Q: The target is an S-protein homolog from Linum trigynum.

Target sequence: MDIVATTIWMIVATIVTGPSSLVQKVEGAIMNPTRVTVINMLTAKSDLMIHCKSKNDDLGEHVQPYQQSFAWNFRPNFWQTTLFFCSFAWQGSGDSHSFDIYVQRRDQSRCVDCRWAITENGPCLYTWRSSDYDVCYPFKN

Starting minibinder: NKTTKERIKEFEQLVEELIKSGRLKEAEEIISEQGKEVEGNEEADEAIKKIIEKLKKIKKKQEQ

Co-folded model of the target and the binder:
């Protein structure tokens, strides 16, 4: 048993038995790590260059072959302002294309395992309802 | 969705409850972790500064 994990559960249990539901909500959010996965689903099967950043982190440039993915884990912040933004490029794309891949106020209620398929027409989010990448957005540019 | 000012109040309350429960190390960890995420917001930076000063006083008293 992990001592750190046990300590976290004891904190949550103590807070839950207290009068403040606010602290319970905050502790729950802090304890729910989020994963974002970006999958190259370009129909031309080109390599996809992915570069994602947040306010405090630069995740570096990654080149993913067709059907390969880049993923990372993070905890959405207390202020509900966590933002990861990405640029995407492939052979023939011209300039890179941008998308805010994680926007906490948009996404925290819909996924903790947020899976995106990148096509030439934009990113599409996986939904359990359809078992498919069916919530699609245009690139910002 | 809540304003930054409302979240600052909630953050202060969370830290106060941790301190009252004797969970000073946990309070320090959340202050450090979340302070980085709001750095540059004047209102939040000031609130965090005041919380840190309060925690230092409590730790000093407990070391007596």
């Amino acid at each position: 048993m992990d001592i750190v994990a046990t300590t976290i559960w004891m904190i949550v249990a103590t807070i839950v038995t207290g009068p403040s539901s606010l602290v319970q909500k905050v502790e729950g959010a802090i304890m729910n790590p989020t994963r974002v996965t970006v999958i190259n689903m370009l129909t031309a099967k080109s390599d996809l260059m992915i570069h994602c950043k947040s306010k405090n982190d630069d995740l570096g440039e990654h080149v993913q072959p067709y059907q390969q993915s880049f993923a990372w884990n993070f905890r959405p912040n207390f202020w509900q302002t966590t933002l990861f933004f990405c640029s995407f490029a492939w052979q023939g794309s011209g300039d890179s294309h941008s998308f805010d891949i994680y926007v906490q106020r948009r996404d925290q209620s819909r996924c903790v395992d947020c899976r995106w398929a990148i096509t030439e027409n934009g990113p599409c989010l996986y939904t359990w309802r359809s078992s498919d990448y069916d919530v699609c957005y245009p690139f910002k540019n | 969705n809540k304003t930054t000012k409302e979240r600052i109040k909630e953050f202060e309350q969370l830290v106060e409850e941790l301190i009252k429960s004797g969970r000073l190390k946990e309070a320090e960890e959340i202050i450090s972790e979340q302070g980085k995420e709001v750095e540059g917001n004047e209102e939040a930076d000031e609130a965090i500064k005041k919380i840190i000063e309060k925690l230092k006083k409590i730790k000093k008293k407990q070391e007596q």

All structures and binding effects discussed here are predictions, not measurements.

What does A44L, in the binder's third helix, do?

A: It is predicted to weaken binding. A44 has no lasting contact with the target, whereas leucine reaches target W79, and the backbone of binder E37 gains a hydrogen bond to target K55. These gains do not explain the result. The starting design remains the baseline.

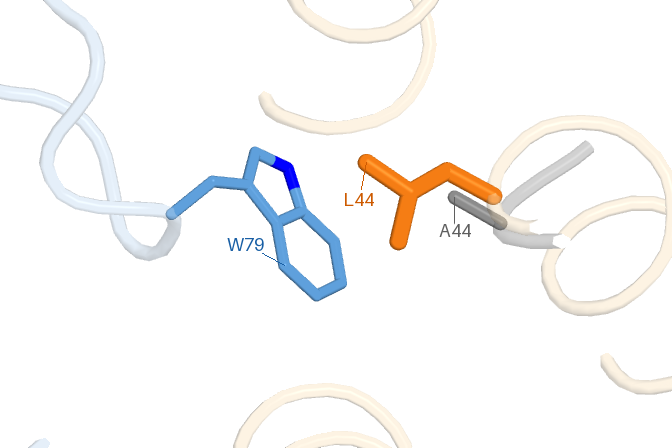
A44L beside target W79, with the old binder overlaid on the new pose, the old side chain in gray, the new in orange and the target residue in blue. Here and below, any dashes link polar atoms that lie close in one sampled model; a bond that most other predictions lack is treated as absent in the text.

Q: What about R23Q, in a loop, with V38M in helix 2?

A: This variant is predicted to bind more weakly, so neither substitution stays. Position 23 makes no stable contact either way, and methionine rests against target W79 as valine does. Binder E37 adds hydrogen bonds to target K55 and N56. The longer, more flexible methionine may fit less well, but the contacts show no clear cause.

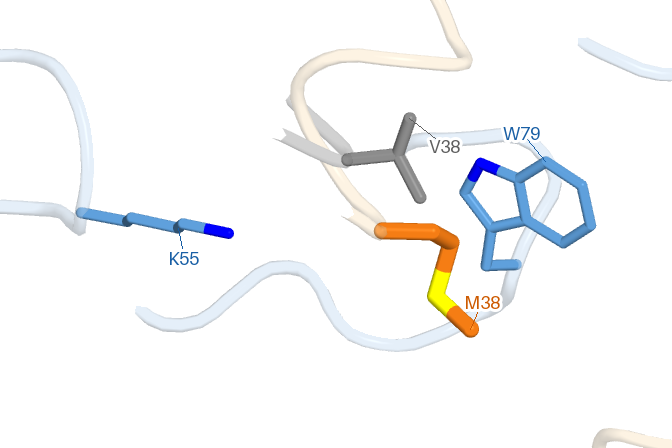
V38M with target K55 and W79.

Q: And R7L, in helix 1?

A: That is predicted to strengthen binding. Arginine lies against target F78 and W79 and hydrogen-bonds to the F78 backbone. Leucine gives up that bond but keeps both aromatic neighbors, while binder E37 gains a hydrogen bond to target N56. Leucine plausibly covers the rings without the cost of partly burying a charge. R7L enters the baseline.

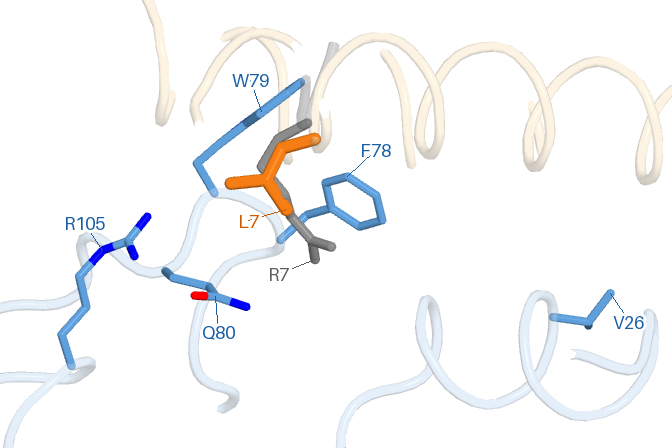
R7L among target V26, F78, W79, Q80 and R105.

Q: How do F11W, E37R and I48F, one in each helix, fare together?

A: They are predicted to weaken binding greatly, and the baseline stands. Beforehand, binder F11 sits against target F78 and W79, binder E37 meets target N56 and N77, and binder I48 grazes W79. The variant cannot be placed reliably on the target, so its contacts are unknown. Larger rings may crowd W79, though the charge reversal could also matter.

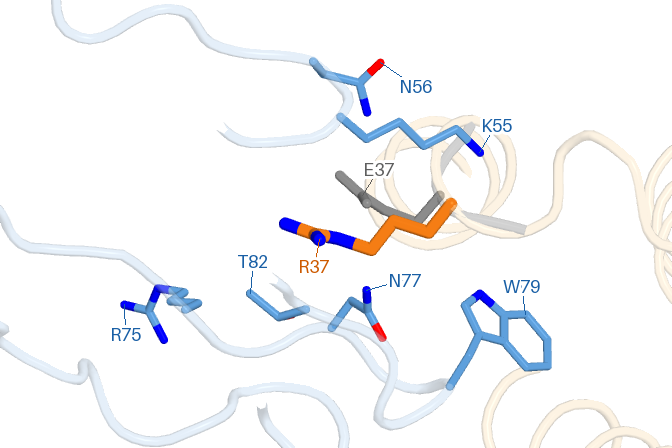
E37R overlaid on the earlier pose, near target K55, N56, R75, N77, W79 and T82.

Q: What does I48H do by itself?

A: The variant is predicted to bind far more weakly and is dropped. Isoleucine's light touch on target W79 disappears, and binder Q34 stops packing against that ring. New contacts from binder N1 to target R105 and Q108, and from binder I8 to W79, do not compensate. I48 may support the binder's hydrophobic core, a role that a polar histidine would fill poorly.

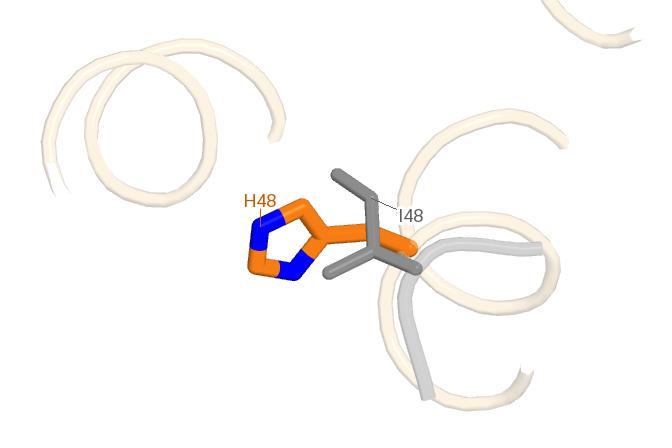
I48H, with the old binder overlaid on the new pose and no target residue close enough to draw.

Q: What happens with I30Y, Q34L and E37H, all in helix 2?

A: Predicted binding is much weaker, with no dependable bound arrangement, and none is kept. In the baseline, binder I30 has no stable contact and E37 meets target N56 and N77. Binder Q34 nestles against target F78 and W79 and hydrogen-bonds with both. Leucine cannot reproduce its side-chain bond to the F78 backbone, a plausible cost that cannot be separated from the other substitutions.

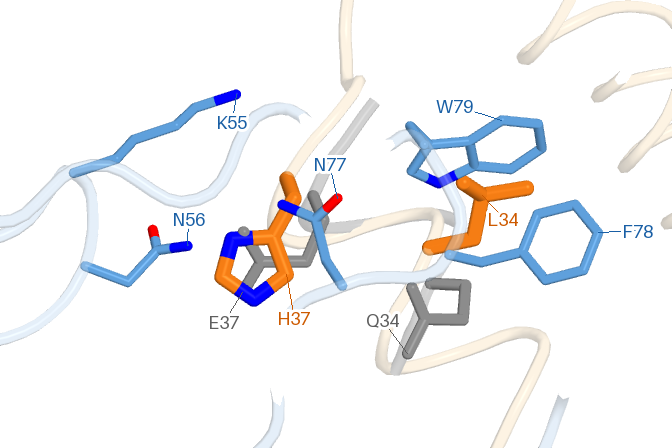
E37H and Q34L overlaid on the earlier pose, with target K55, N56, N77, F78 and W79.

Q: How about K2R, in the N-terminal loop?

A: Predicted binding is essentially unchanged. The backbone of binder K2 hydrogen-bonds to target R105, whereas arginine only brushes target Q80 and R105. The positive charge is preserved, and that bond seems to matter little. The baseline keeps K2.

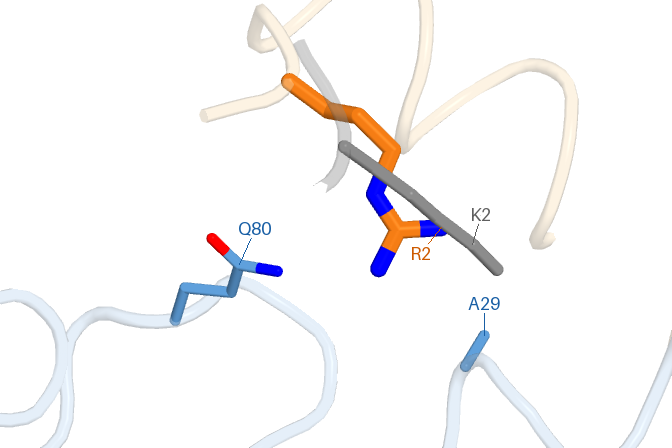
K2R with target A29 and Q80.

Q: What comes of pairing L7I with I30L?

A: The pair is predicted to weaken binding and is set aside. Binder I7 retains target F78 and W79 and adds Q80, while binder L30 just reaches the target's own I30. The binder shifts: its L14 meets target V23, its E37 loses the bond to target N56, and its E26 approaches target E27. Repulsion between those glutamates may contribute, but neither substitution can be singled out.

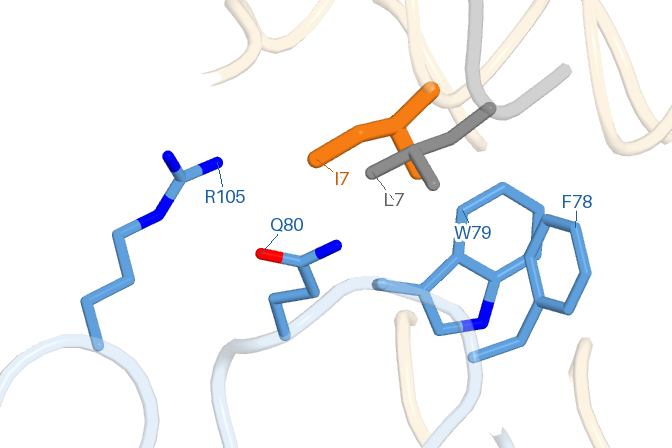
L7I with target F78, W79, Q80 and R105.

Q: And E10A, in helix 1?

A: It is predicted to leave binding about the same. Glutamate and alanine both only skim target F78, suggesting that the acidic group adds little. The binder moves and its E37 loses the hydrogen bond to target N56, at no evident cost. E10 stays.

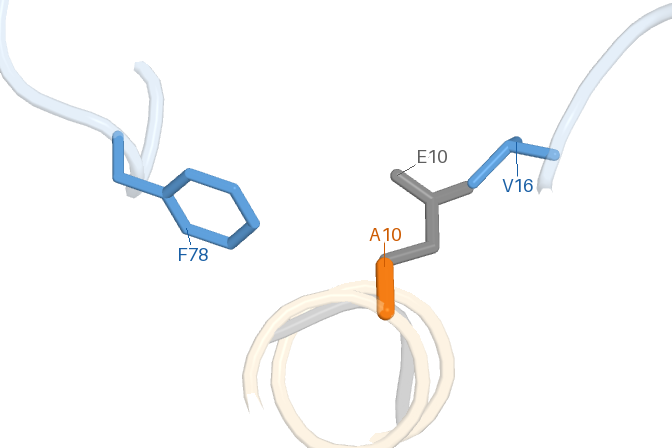
E10A near target V16 and F78, with the old binder overlaid on the new pose.

Q: What is the effect of I8W, E10H and Q34F?

A: This variant is predicted to bind far more weakly, leaving the baseline as it is. Binder I8 and E10 sit at the fringes of target W79 and F78, respectively, while binder Q34 engages both closely. No trustworthy pose emerges afterward. Phenylalanine lacks glutamine's hydrogen-bonding amide, and the added rings may not fit, but both explanations are inferences.

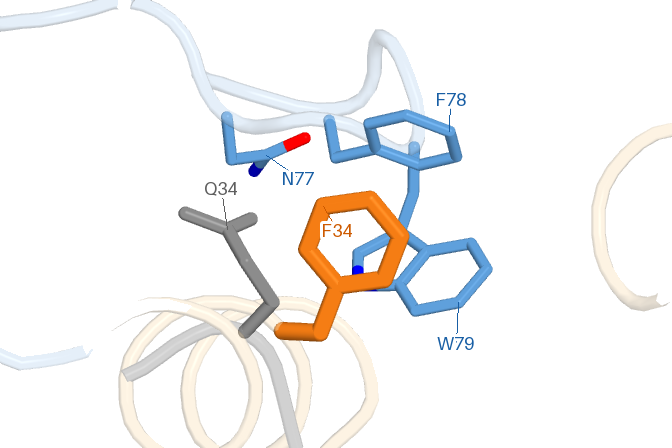
Q34F overlaid on the earlier pose, with target N77, F78 and W79.

Q: What about K2N?

A: Binding is predicted to hold roughly steady, and K2 is retained. Asparagine makes only glancing contact with target Q80. The backbone bond to target R105 goes, as does the bond from binder E37 to target N56. Position 2 apparently does not need a positive charge.

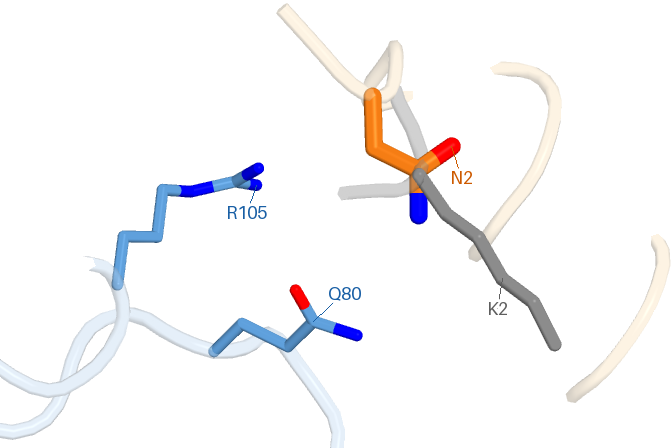
K2N near target Q80 and R105, with the old binder overlaid on the new pose.

Q: How does E10H with L14D, both in helix 1, turn out?

A: It is predicted to weaken binding, so both are discarded. Histidine, like glutamate, scarcely reaches target F78. Binder L14 packs against target V26, but aspartate only grazes V26 and F78, and the pose changes so that binder I30 meets V26. A charge beside nonpolar surface is the likelier problem, although L14D is not tested alone.

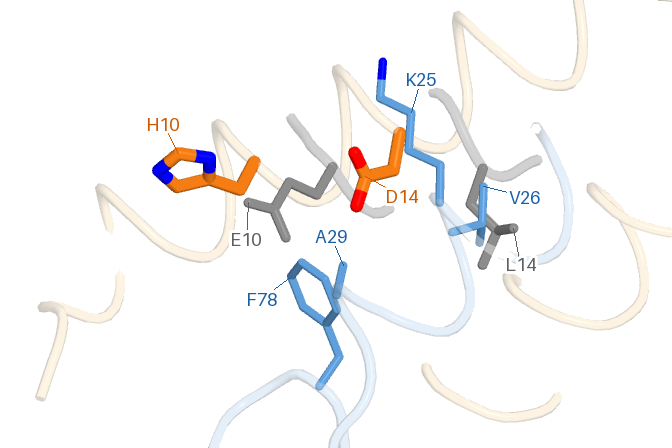
L14D and E10H with target K25, V26, A29 and F78.

Q: What do R23L and A44L do together?

A: They are predicted to strengthen binding, and both join the baseline. Neither original residue holds a target contact. Now binder L23 lightly touches target T14, I15 and L22, and binder L44 leans on target W79. Elsewhere, binder E17 meets target K25, and binder E33 packs against target T7 and hydrogen-bonds to its backbone.

Leucine probably suits the largely nonpolar patch around I15 better than arginine. A44L alone is predicted to weaken binding in the starting design, but the background now includes R7L, so the gain can only be assigned to the pair.

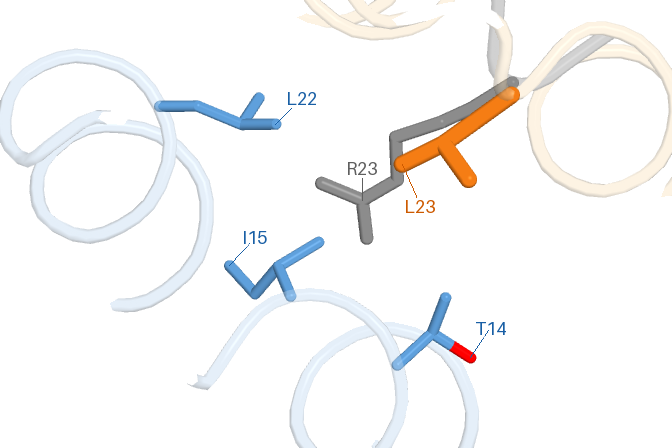
R23L near target T14, I15 and L22, with the old binder overlaid on the new pose.

Q: What about Q13E and L18K, in helix 1, with E37Q?

A: The variant is predicted to bind more weakly and is not adopted. Position 13 loses its faint contact with target K25. Binder L18 packs against target I11 and L22, whereas lysine forms a salt bridge with target E27. Binder Q37 keeps target N77 but loses the hydrogen bonds to K55 and N56.

As the binder shifts, its K2 and Q34 gain hydrogen bonds to target Q80 and W79, but its E17, E26 and I30 lose their packing against target K25, I11 and I8, respectively. The new polar contacts may not repay the lost packing.

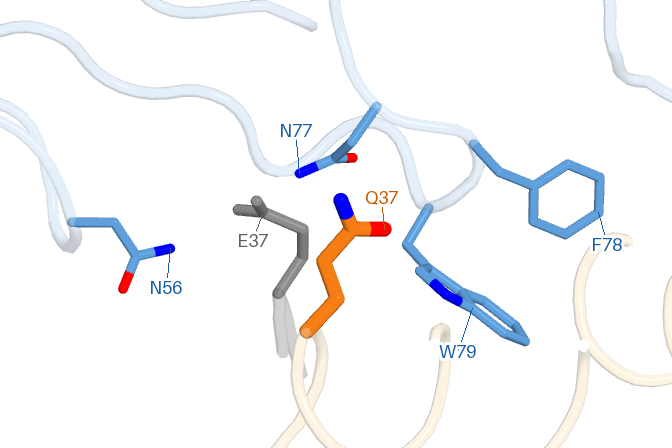
E37Q with target N56, N77, F78 and W79.

Q: And F11Y with L18V?

A: These are predicted to weaken binding sharply, so the baseline holds. Binder F11 normally lies against target F78 and W79, and binder L18 against target I11 and L22, but the variant's placement is too uncertain to give contacts. Tyrosine may push a hydroxyl into a snug nonpolar site, and valine may fall short of leucine's partners.

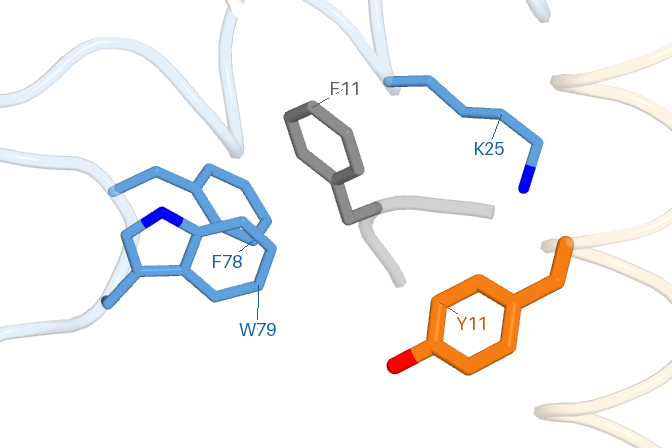
F11Y overlaid on the earlier pose, with target K25, F78 and W79.

Q: What does I51L, in helix 3, do?

A: It makes no appreciable difference to predicted binding. Neither side chain stays in touch with the target, and both are similarly sized hydrophobes. Binder E17 gains a salt bridge with target K25 without clear benefit. The baseline keeps I51.

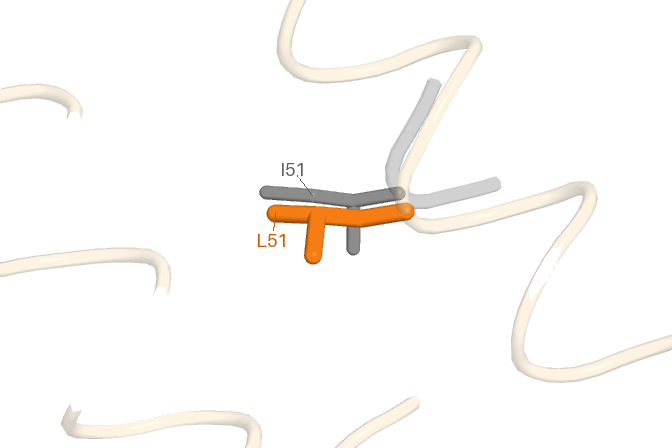
I51L, with no target residue near enough to draw.

Q: How do E10Y, F11Y and L44F fare?

A: Far weaker binding is predicted, and none is carried forward. In the baseline, binder E10 brushes target F78, binder F11 meets F78 and W79, and binder L44 meets W79. No credible pose is found for the variant, perhaps because the added bulk crowds those rings. F11Y recurs in a large loss, making it suspect, but it never appears alone.

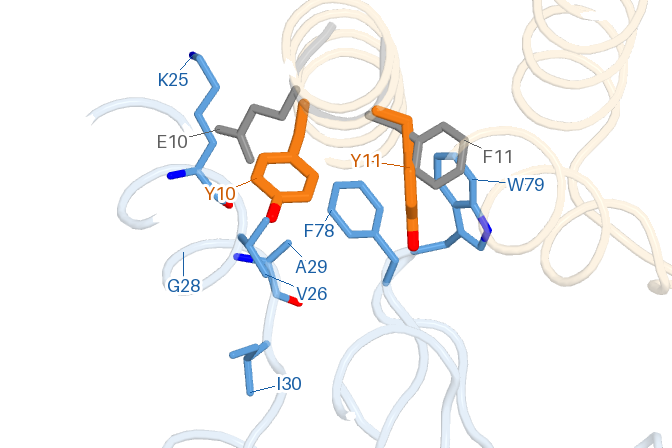
F11Y and E10Y overlaid on the earlier pose, with target K25, V26, G28, A29, I30, F78 and W79.

Q: What about Q13E and K20E, in helix 1, with E37F?

A: This variant is predicted to bind more tightly and becomes the baseline. Position 13 loses its slight contact with target K25, and position 20 has no lasting contact either way. Binder F37 gives up the hydrogen bonds to target K55 and N56 and packs against N56 and N77, while binder L18 loses target I11.

A flat ring may cover those asparagines at a lower cost in shedding water than glutamate. The new glutamates could also act through overall charge, so F37 cannot take sole credit.

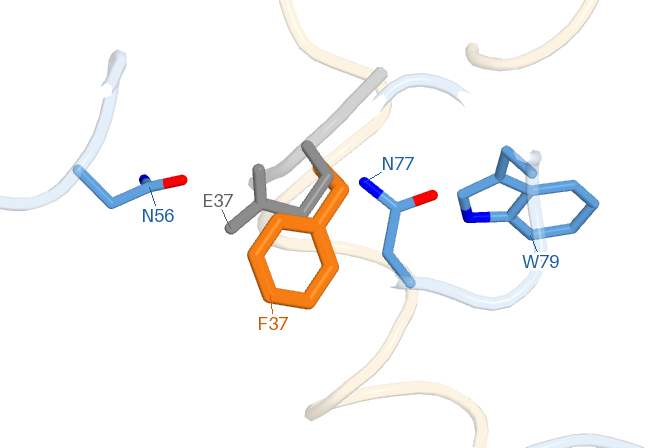
E37F with target N56, N77 and W79.

Q: Which design is best overall?

A: The one carrying R7L, Q13E, K20E, R23L, E37F and A44L. It is predicted to bind far more tightly than the starting design, with a confidently modeled interface.

Its sequence: NKTTKELIKEFEELVEELIESGLLKEAEEIISEQGKFVEGNEELDEAIKKIIEKLKKIKKKQEQ

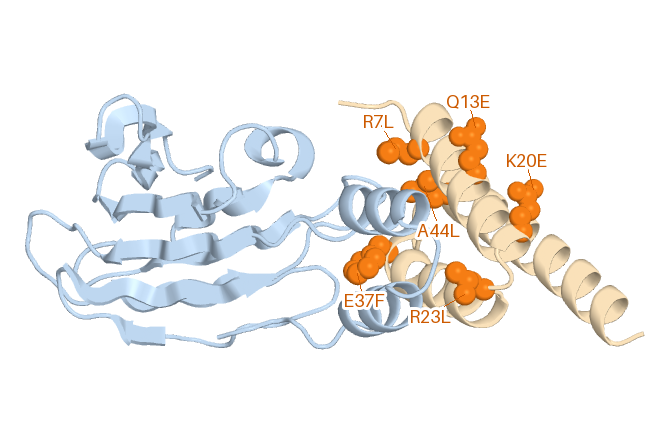
The whole final complex, with the target in pale blue, the binder in pale orange and side chains that differ from the start as orange spheres.

Q: What does this target want from a binder?

A: The predictions favor a close-fitting nonpolar surround for target F78 and W79. Binder L7 and F11 meet both rings, V38, L44 and I48 meet W79, and Q34 supplies an amide that bonds to the F78 backbone.

They also favor aliphatic side chains along the target's N-terminal helices: binder L14 against target K25 and V26, L18 against target L22, L23 against target I15, and I30 against target I11. Binder F37 covers target N56 and N77. Polar contacts complete the interface, linking binder E17 to target K25, E33 to target T7, N1 to target R105 and Q108, and the E39 backbone to target K55. Binder positions 2, 10 and 51 tolerate the single substitutions tried.

The predictions argue against histidine at binder position 48. Less certainly, because the substitutions come in combinations, they disfavor charges at 14 or 18, enlarging F11, replacing Q34 with a hydrophobe, and adding several bulky rings around target F78 and W79.